# A nanobody against the assembly factor SdhE: substitutions at the modelled interface

The target was SdhE from Chromatiaceae, a small, largely helical protein that helps attach the FAD cofactor to succinate dehydrogenase. The binder was a nanobody of 123 residues, and both chains are numbered sequentially from their first residue.

Target sequence (SdhE): MDHATAHLSGSSAIDEEEKRRLRWSCRRGLLELEHLLGGFLDTGFERLSPAERQAFTALLAEDDQRLNDWFFGRSLPCDPQRRALIARILAEVSVLPPPADP

Starting design (nanobody): QVQLVESGGGLAKPGGSLRLSCVATGTLGNIIAWGWYRQAPGKDRELVAEINYAGTTKYADSVKGRFTISRDDAKNAVYLQMSDLKSEDTAVYYCNIELVSLARGRIVRDSYWGQGTRVTVSS

This is the structural model for those sequences.
Amino acid sequence: MDHATAHLSGSSAIDEEEKRRLRWSCRRGLLELEHLLGGFLDTGFERLSPAERQAFTALLAEDDQRLNDWFFGRSLPCDPQRRALIARILAEVSVLPPPADP
Amino acid sequence: QVQLVESGGGLAKPGGSLRLSCVATGTLGNIIAWGWYRQAPGKDRELVAEINYAGTTKYADSVKGRFTISRDDAKNAVYLQMSDLKSEDTAVYYCNIELVSLARGRIVRDSYWGQGTRVTVSS
């Protein structure tokens, strides 16, 4: 492998492809969760540390019912870091313009 | 339902210290911020200190360096350590929390307040 291959495949500059993959993972059966998670991906994800980005990716692997319960405030995850991430997502998306109504 | 109960107020001399406590009970969903506010007679309520979900703090200029806000997630409590007290710190101190939740396609922000605890600083 020469230098051109390292530039194309192993570079941190591939964040755009990862963001496209994550956006597919933000799709939900519940539109409210989809808009919330996609909004954070667009506005807050790049400010996350690598560990926090991994936590966001793991959060997207949870099922809709658990995410719904957490984001609607009906229950809390046991992990304090996950609780802080959910609070961050809600706080940062709450400053965005509201999506268009019908 | 959320209830906030403040304690720790009282009489102090200039240069003295007090520690305020606030315990939250009830359905505590996604809390994004805890705050201490104060209101002196005849004045508007003003922010004293705030600590957010990430541990970031903010202080009014008049108390910076003298007061410290902290929280204890295990007890659902926030504290205000007040040092080098001055007569202008005399006020009723209120605990506040901000909650956020997702409801009906939008972010809903709610705010809850305690009943207050009085701090008097005099010679």

Both the structures and the changes in binding were computed: a structure prediction model's confidence in the interface stood in for any laboratory test.

In the starting model, the nanobody lay across a mostly apolar patch of the target. In CDR1, the side chain of Asn30 hydrogen-bonded to the backbone of the target's Trp70 and rested on its Leu90, while Ile32 met Ala87 and Ala91. Tyr53 in CDR2 covered Ala87 and Arg88. CDR3 supplied the rest: Val100 lay on Leu90, Leu102 sat against Glu32 and Phe72 and paired backbone to backbone with Phe71, Arg104 and Gly105 each made a backbone hydrogen bond to Glu32, and Ile107 touched Val93 and Ser94.

## 1. Leucine in place of Tyr53, valine in place of Ile107

This variant paired a CDR2 substitution with one late in CDR3, and predicted binding was essentially unchanged. The starting design therefore remained the running best. Tyr53 had covered the target's Ala87 and Arg88, and Ile107 had met Val93 and Ser94. The model gave no reliable placement for the variant, so its new contacts could not be read. Both replacements were still apolar, which may be why little was lost.

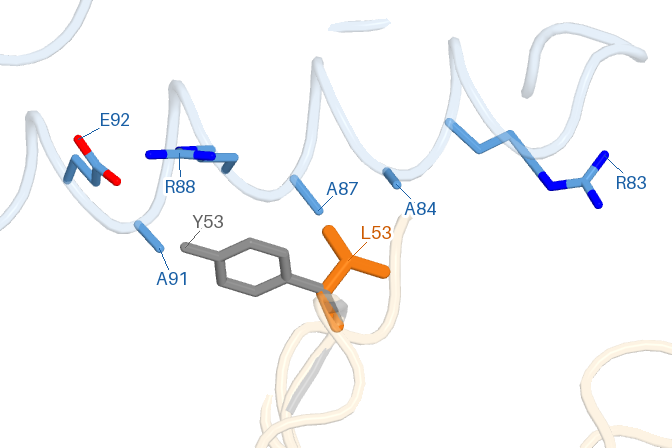
Leucine in place of Tyr53 (old side chain gray, new one orange, target residues blue), laid onto the earlier design's pose, with the target's Arg83, Ala84, Ala87, Arg88, Ala91 and Glu92. Dashes in these pictures mark polar contacts in a single prediction; a bond that most other predictions lack is treated as absent in the text.

## 2. Valine in place of Tyr53

With valine alone at position 53, predicted binding was reduced, and the starting design was kept. The tyrosine had lain over the target's Ala87 and Arg88; where the valine would sit was not confidently modelled. Valine is smaller than either tyrosine or leucine, so it probably covered less of this surface.

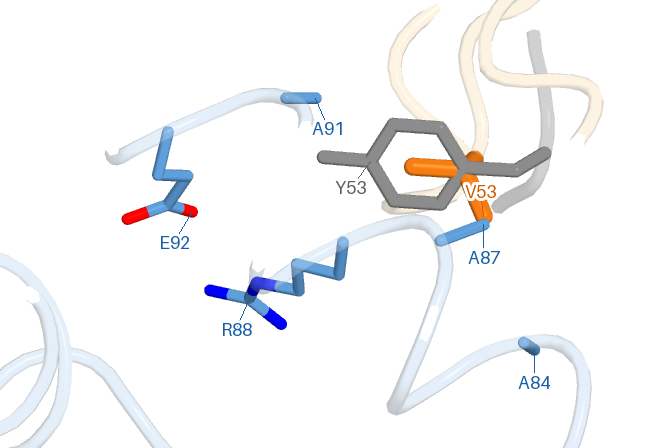
Valine in place of Tyr53, with the target's Ala84, Ala87, Arg88, Ala91 and Glu92.

## 3. Leucine in place of Gly29

Predicted binding was also reduced when leucine replaced Gly29 in CDR1, leaving the running best as it was. The glycine had only grazed the target's Gly73 and Leu76. Leucine offered more apolar surface beside Leu76, yet the interface was no longer predicted with confidence. The contacts do not explain why.

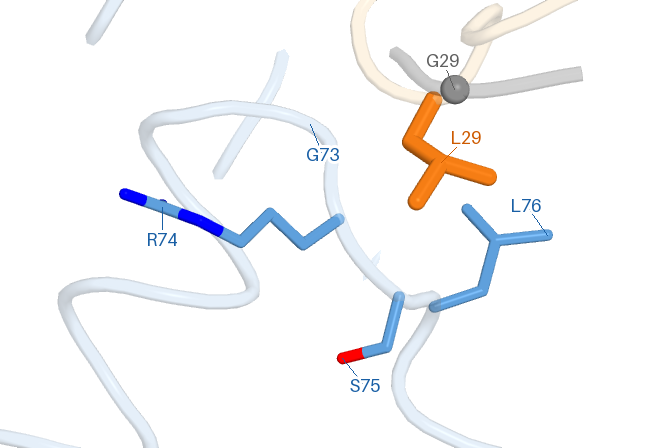
Leucine in place of Gly29, with the target's Gly73, Arg74, Ser75 and Leu76.

## 4. Tryptophan in place of Val100

Here a mid-sized CDR3 side chain gave way to the largest one available, and predicted binding was reduced. The starting design stayed in place. Val100 had rested on the target's Leu90, whereas the tryptophan had no trustworthy position. The likely difficulty was size, since a double ring needs far more room than valine.

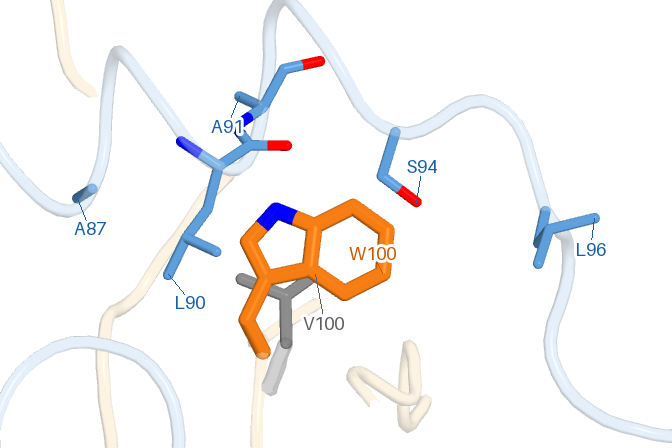
Tryptophan in place of Val100, with the target's Ala87, Leu90, Ala91, Ser94 and Leu96.

## 5. Glycine in place of Ser101

Removing the small side chain of Ser101 in CDR3 left predicted binding about the same, so the running best did not change. The serine had made only slight contact with the target's Phe71, Phe72 and Leu90, and the glycine still brushed Phe71 and Leu90. Nearby, Leu102 shifted its contact from Glu32 to Leu36, and Trp113 reached Pro102. A side chain contributing so little was probably easy to lose.

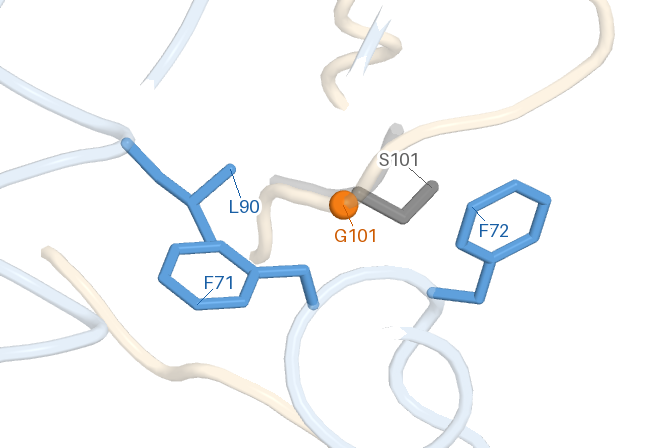
Glycine in place of Ser101, with the target's Phe71, Phe72 and Leu90.

## 6. Threonine in place of Arg109

At position 109, near the end of CDR3, threonine replaced arginine and predicted binding was improved. The variant became the running best, so Thr109 was carried forward. Arg109 had made only a marginal contact with the target's Ser94, and Thr109 made no lasting contact at all. The gain therefore cannot be traced to a new interaction with the target, and the contacts leave it unexplained.

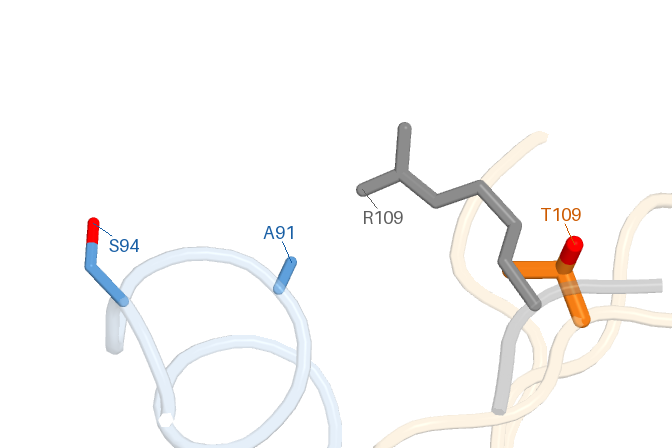
Threonine in place of Arg109, with the target's Ala91 and Ser94.

## 7. Glycine in place of Arg104, leucine in place of Ile107

These two CDR3 substitutions, made together on the Thr109 design, left predicted binding much reduced, and the running best was retained. Before the change, Arg104 lay at the edge of the target's Glu32 and Ile107 rested on Leu90. Neither new residue could be placed with confidence. Losing a positive charge close to Glu32 may have contributed, but the pair was not separated.

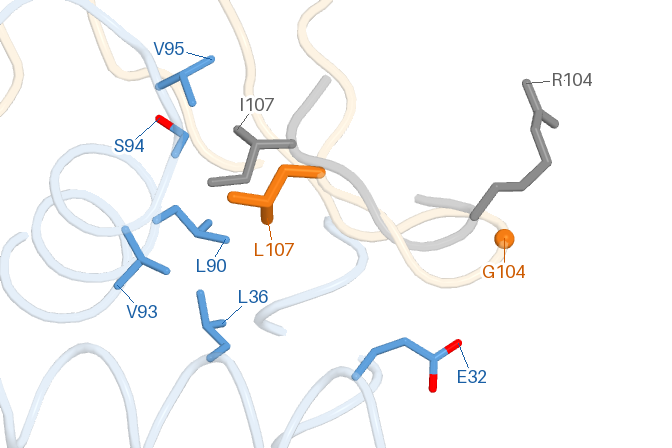
Glycine in place of Arg104 and leucine in place of Ile107, with the target's Glu32, Leu36, Leu90, Val93, Ser94 and Val95.

## 8. Isoleucine in place of Val100, tryptophan in place of Gly105

Predicted binding was greatly improved by this pair, which became part of the running best alongside Thr109. Ile100 kept the contact with the target's Leu90 and added Ala91. The change at 105 was broader. Gly105 had offered only a backbone hydrogen bond to Glu32; Trp105 spread over Leu31, Glu32, His35, Pro97 and Pro99, and its side chain hydrogen-bonded to Glu32. A large aromatic surface plausibly suits this mix of leucine, histidine and prolines, although the two substitutions were never tested apart.

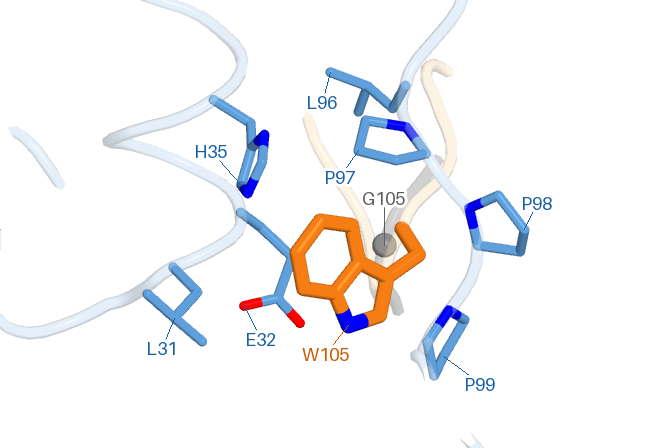
Tryptophan in place of Gly105, with the target's Leu31, Glu32, His35, Leu96, Pro97, Pro98 and Pro99.

## 9. Isoleucine in place of Leu102

Although isoleucine has the same atoms as leucine, predicted binding was much reduced by this exchange, and the running best stood. Leu102 had touched the target's Glu32, Leu33, Leu36, Phe71 and Phe72. Ile102 kept all of these except Leu33, and the backbone pairing with Phe71 also survived. With size and polarity matched, the shape of the side chain is the likeliest cause, but one lost contact seems small beside so large a drop.

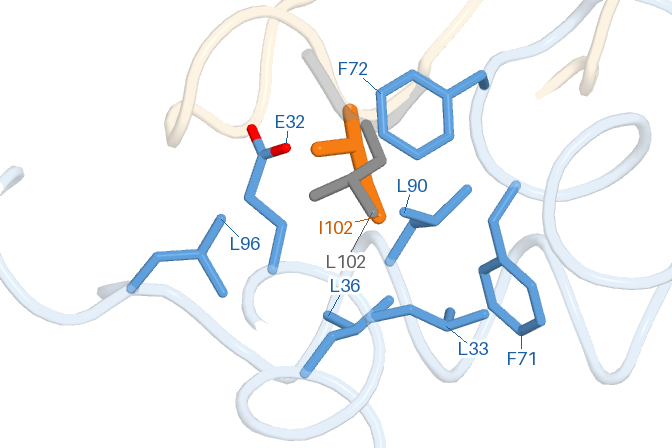
Isoleucine in place of Leu102, with the target's Glu32, Leu33, Leu36, Phe71, Phe72, Leu90 and Leu96.

## 10. Tyrosine in place of Gly29, arginine in place of Ser101

This pair joined a CDR1 substitution to one in CDR3. Predicted binding was improved, and both were carried forward. Gly29 had only skimmed the target's Gly73 and Leu76, while Tyr29 sat firmly against Gly73. Ser101 had rested on Phe72; Arg101 kept that contact and reached Gly73 as well. Elsewhere, Leu28 now met Leu76, and the backbone of framework Asp73 hydrogen-bonded to Arg83. Longer side chains probably covered more of this loop, but the gain cannot be assigned to either one.

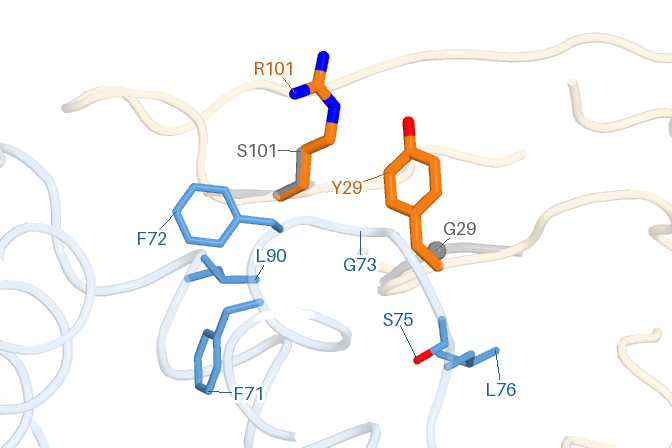
Arginine in place of Ser101 and tyrosine in place of Gly29, with the target's Phe71, Phe72, Gly73, Ser75, Leu76 and Leu90.

## 11. Lysine in place of Leu102, aspartate in place of Ala103

Two charged residues entered the middle of CDR3, and predicted binding was much reduced, so neither was kept. Lys102 still touched the target's Glu32 and Phe72, but contact with Leu33 and Phe71 was gone, as was the backbone pairing with Phe71. Ala103 had lain lightly against Glu32 and Phe72; Asp103 held no steady contact. In CDR1, Tyr29 moved from Gly73 to Arg74, and Leu28 and Ile32 lost their contacts with Leu76 and Ala91. Burying charge against leucine and phenylalanine is generally costly, which may account for part of the loss.

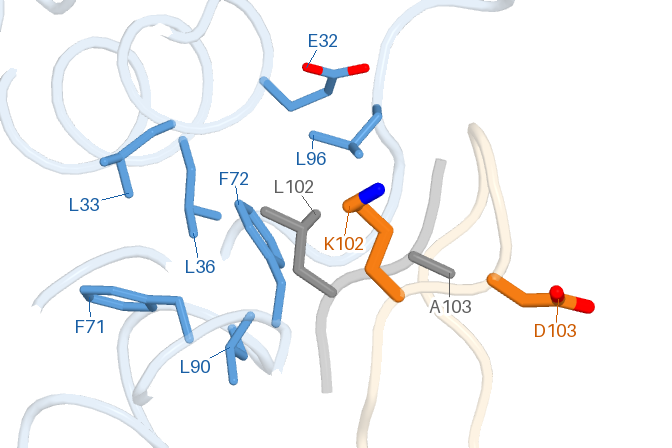
Lysine in place of Leu102 and aspartate in place of Ala103, with the target's Glu32, Leu33, Leu36, Phe71, Phe72, Leu90 and Leu96.

## 12. Threonine in place of Ile32, lysine in place of Tyr53

With these polar substitutions in CDR1 and CDR2, predicted binding was much reduced, and the running best was unaltered. Ile32 had sat on the target's Ala91, and Tyr53 had covered Ala87, Arg88 and Ala91. No dependable arrangement emerged for their replacements. Lysine would bring a positive charge towards Arg88, a plausible source of repulsion, though threonine's share is unknown.

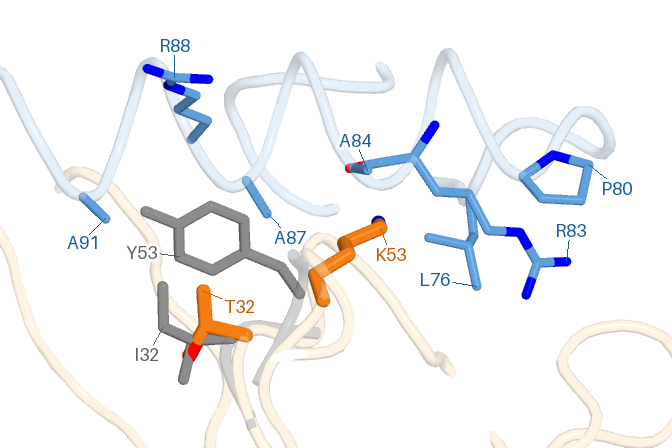
Lysine in place of Tyr53 and threonine in place of Ile32, laid onto the earlier design's pose, with the target's Leu76, Pro80, Arg83, Ala84, Ala87, Arg88 and Ala91.

## 13. Serine in place of Leu28, arginine in place of Leu102

Predicted binding was again much reduced, and neither substitution was adopted. Leu28 had touched the target's Leu76, while Leu102 had held Glu32, Leu33, Phe71 and Phe72 along with its backbone pairing to Phe71. The variant's interface was not modelled reliably. Arginine, like lysine, probably fits poorly among these apolar side chains despite the nearby Glu32, but the effect of Ser28 was not isolated.

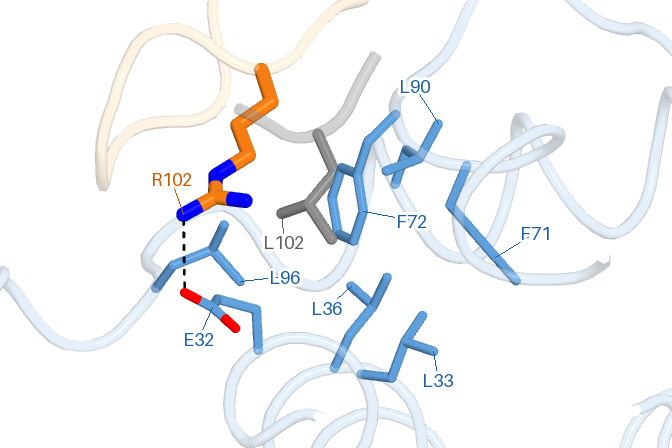
Arginine in place of Leu102, with the target's Glu32, Leu33, Leu36, Phe71, Phe72, Leu90 and Leu96.

## 14. Glutamate in place of Ile32

A single charged residue in CDR1 left predicted binding roughly level, and Ile32 was retained. The isoleucine had rested on the target's Ala91, which the glutamate only just reached. Tyr53 gained a hydrogen bond to Glu92, while Asp73 lost its contact with Pro80. Ile32 had touched only one small residue, so there was probably little to lose.

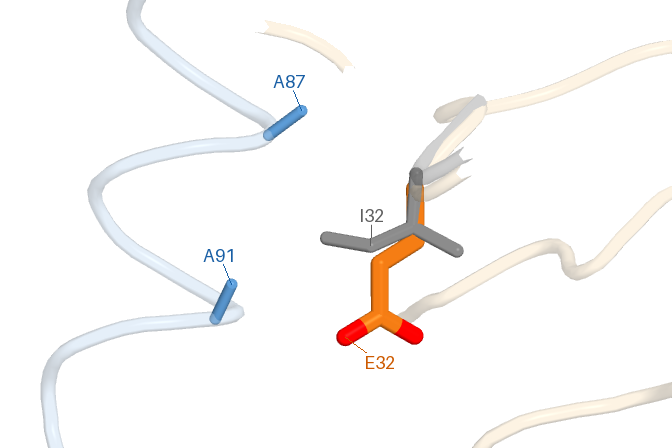
Glutamate in place of Ile32, with the target's Ala87 and Ala91.

## 15. Leucine in place of Ile32, aspartate in place of Tyr53

This combination reduced predicted binding, and the running best was kept. Leu32 made only faint contact with the target's Ala91. Asp53 held on to Ala87 but lost Arg88 and Ala91, which the tyrosine had covered. Further away, two framework contacts disappeared, Asp73 with Pro80 and Asn76 with Arg83, and the hydrogen bond from Trp105 to Glu32 passed from side chain to backbone. Aspartate's smaller size probably explains the thinner cover at 53, but not necessarily the whole result.

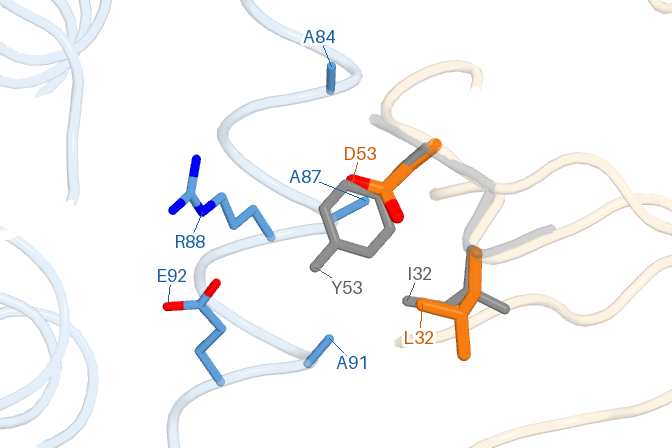
Aspartate in place of Tyr53 and leucine in place of Ile32, with the target's Ala84, Ala87, Arg88, Ala91 and Glu92.

## 16. Isoleucine in place of Tyr29, tyrosine in place of Arg104

Predicted binding was much reduced by this pair, and the running best kept Tyr29 and Arg104. Ile29 still rested on the target's Gly73, and Tyr104 gained a backbone hydrogen bond to Glu32, where Arg104 had made only light contact. Against that, Asp73 lost both Pro80 and its bond to Arg83, and Trp105 exchanged its side-chain hydrogen bond to Glu32 for a backbone one. As with glycine at 104, a positive charge near Glu32 was removed, which may have mattered.

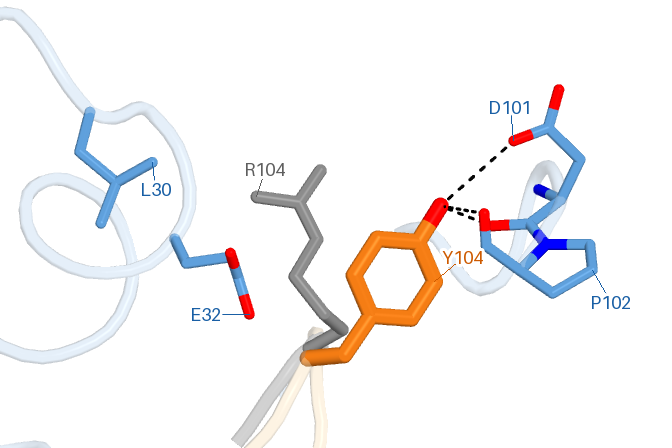
Tyrosine in place of Arg104, with the target's Leu30, Glu32, Asp101 and Pro102.

## The final design

The best design overall was the variant from section 10. It carried Tyr29, Ile100, Arg101, Trp105 and Thr109, and its predicted binding was greatly improved over the starting design.

Final design (nanobody): QVQLVESGGGLAKPGGSLRLSCVATGTLYNIIAWGWYRQAPGKDRELVAEINYAGTTKYADSVKGRFTISRDDAKNAVYLQMSDLKSEDTAVYYCNIELIRLARWRIVTDSYWGQGTRVTVSS

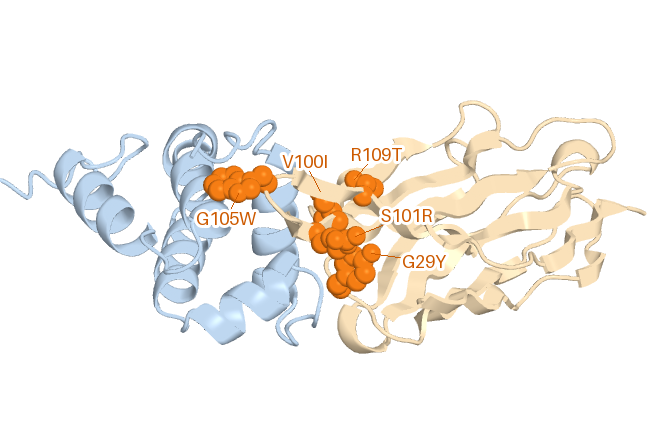
The whole final complex, with the target in pale blue, the binder in pale orange, and the side chains that differ from the start shown as orange spheres.

## What this target wants from a binder

The predictions favored a CDR3 that places apolar and aromatic side chains on the target's helices. Leucine at 102 was the clearest requirement: isoleucine alone was much worse, and lysine and arginine fared as badly in pairs. Tryptophan at 105 made the broadest contact, over Leu31, His35 and the prolines, but it arrived with Ile100, so their shares remain open. Position 100 favored a mid-sized apolar residue over tryptophan.

At 53, tyrosine was the safest choice. Valine alone was worse, the pairs containing lysine or aspartate also lost ground, and leucine was tolerated alongside Val107. Arginine at 104 is worth keeping near Glu32, although both of its replacements were tested in pairs. Around Gly73, Tyr29 and Arg101 helped as a pair, whereas leucine at 29 did not help in the starting design. Position 32 was more forgiving, since even glutamate was accepted there, and threonine at 109 was favored for reasons the contacts do not show. Above all, the predictions advise against placing charge at 102, or trimming the side chain at 53 to something as small as valine.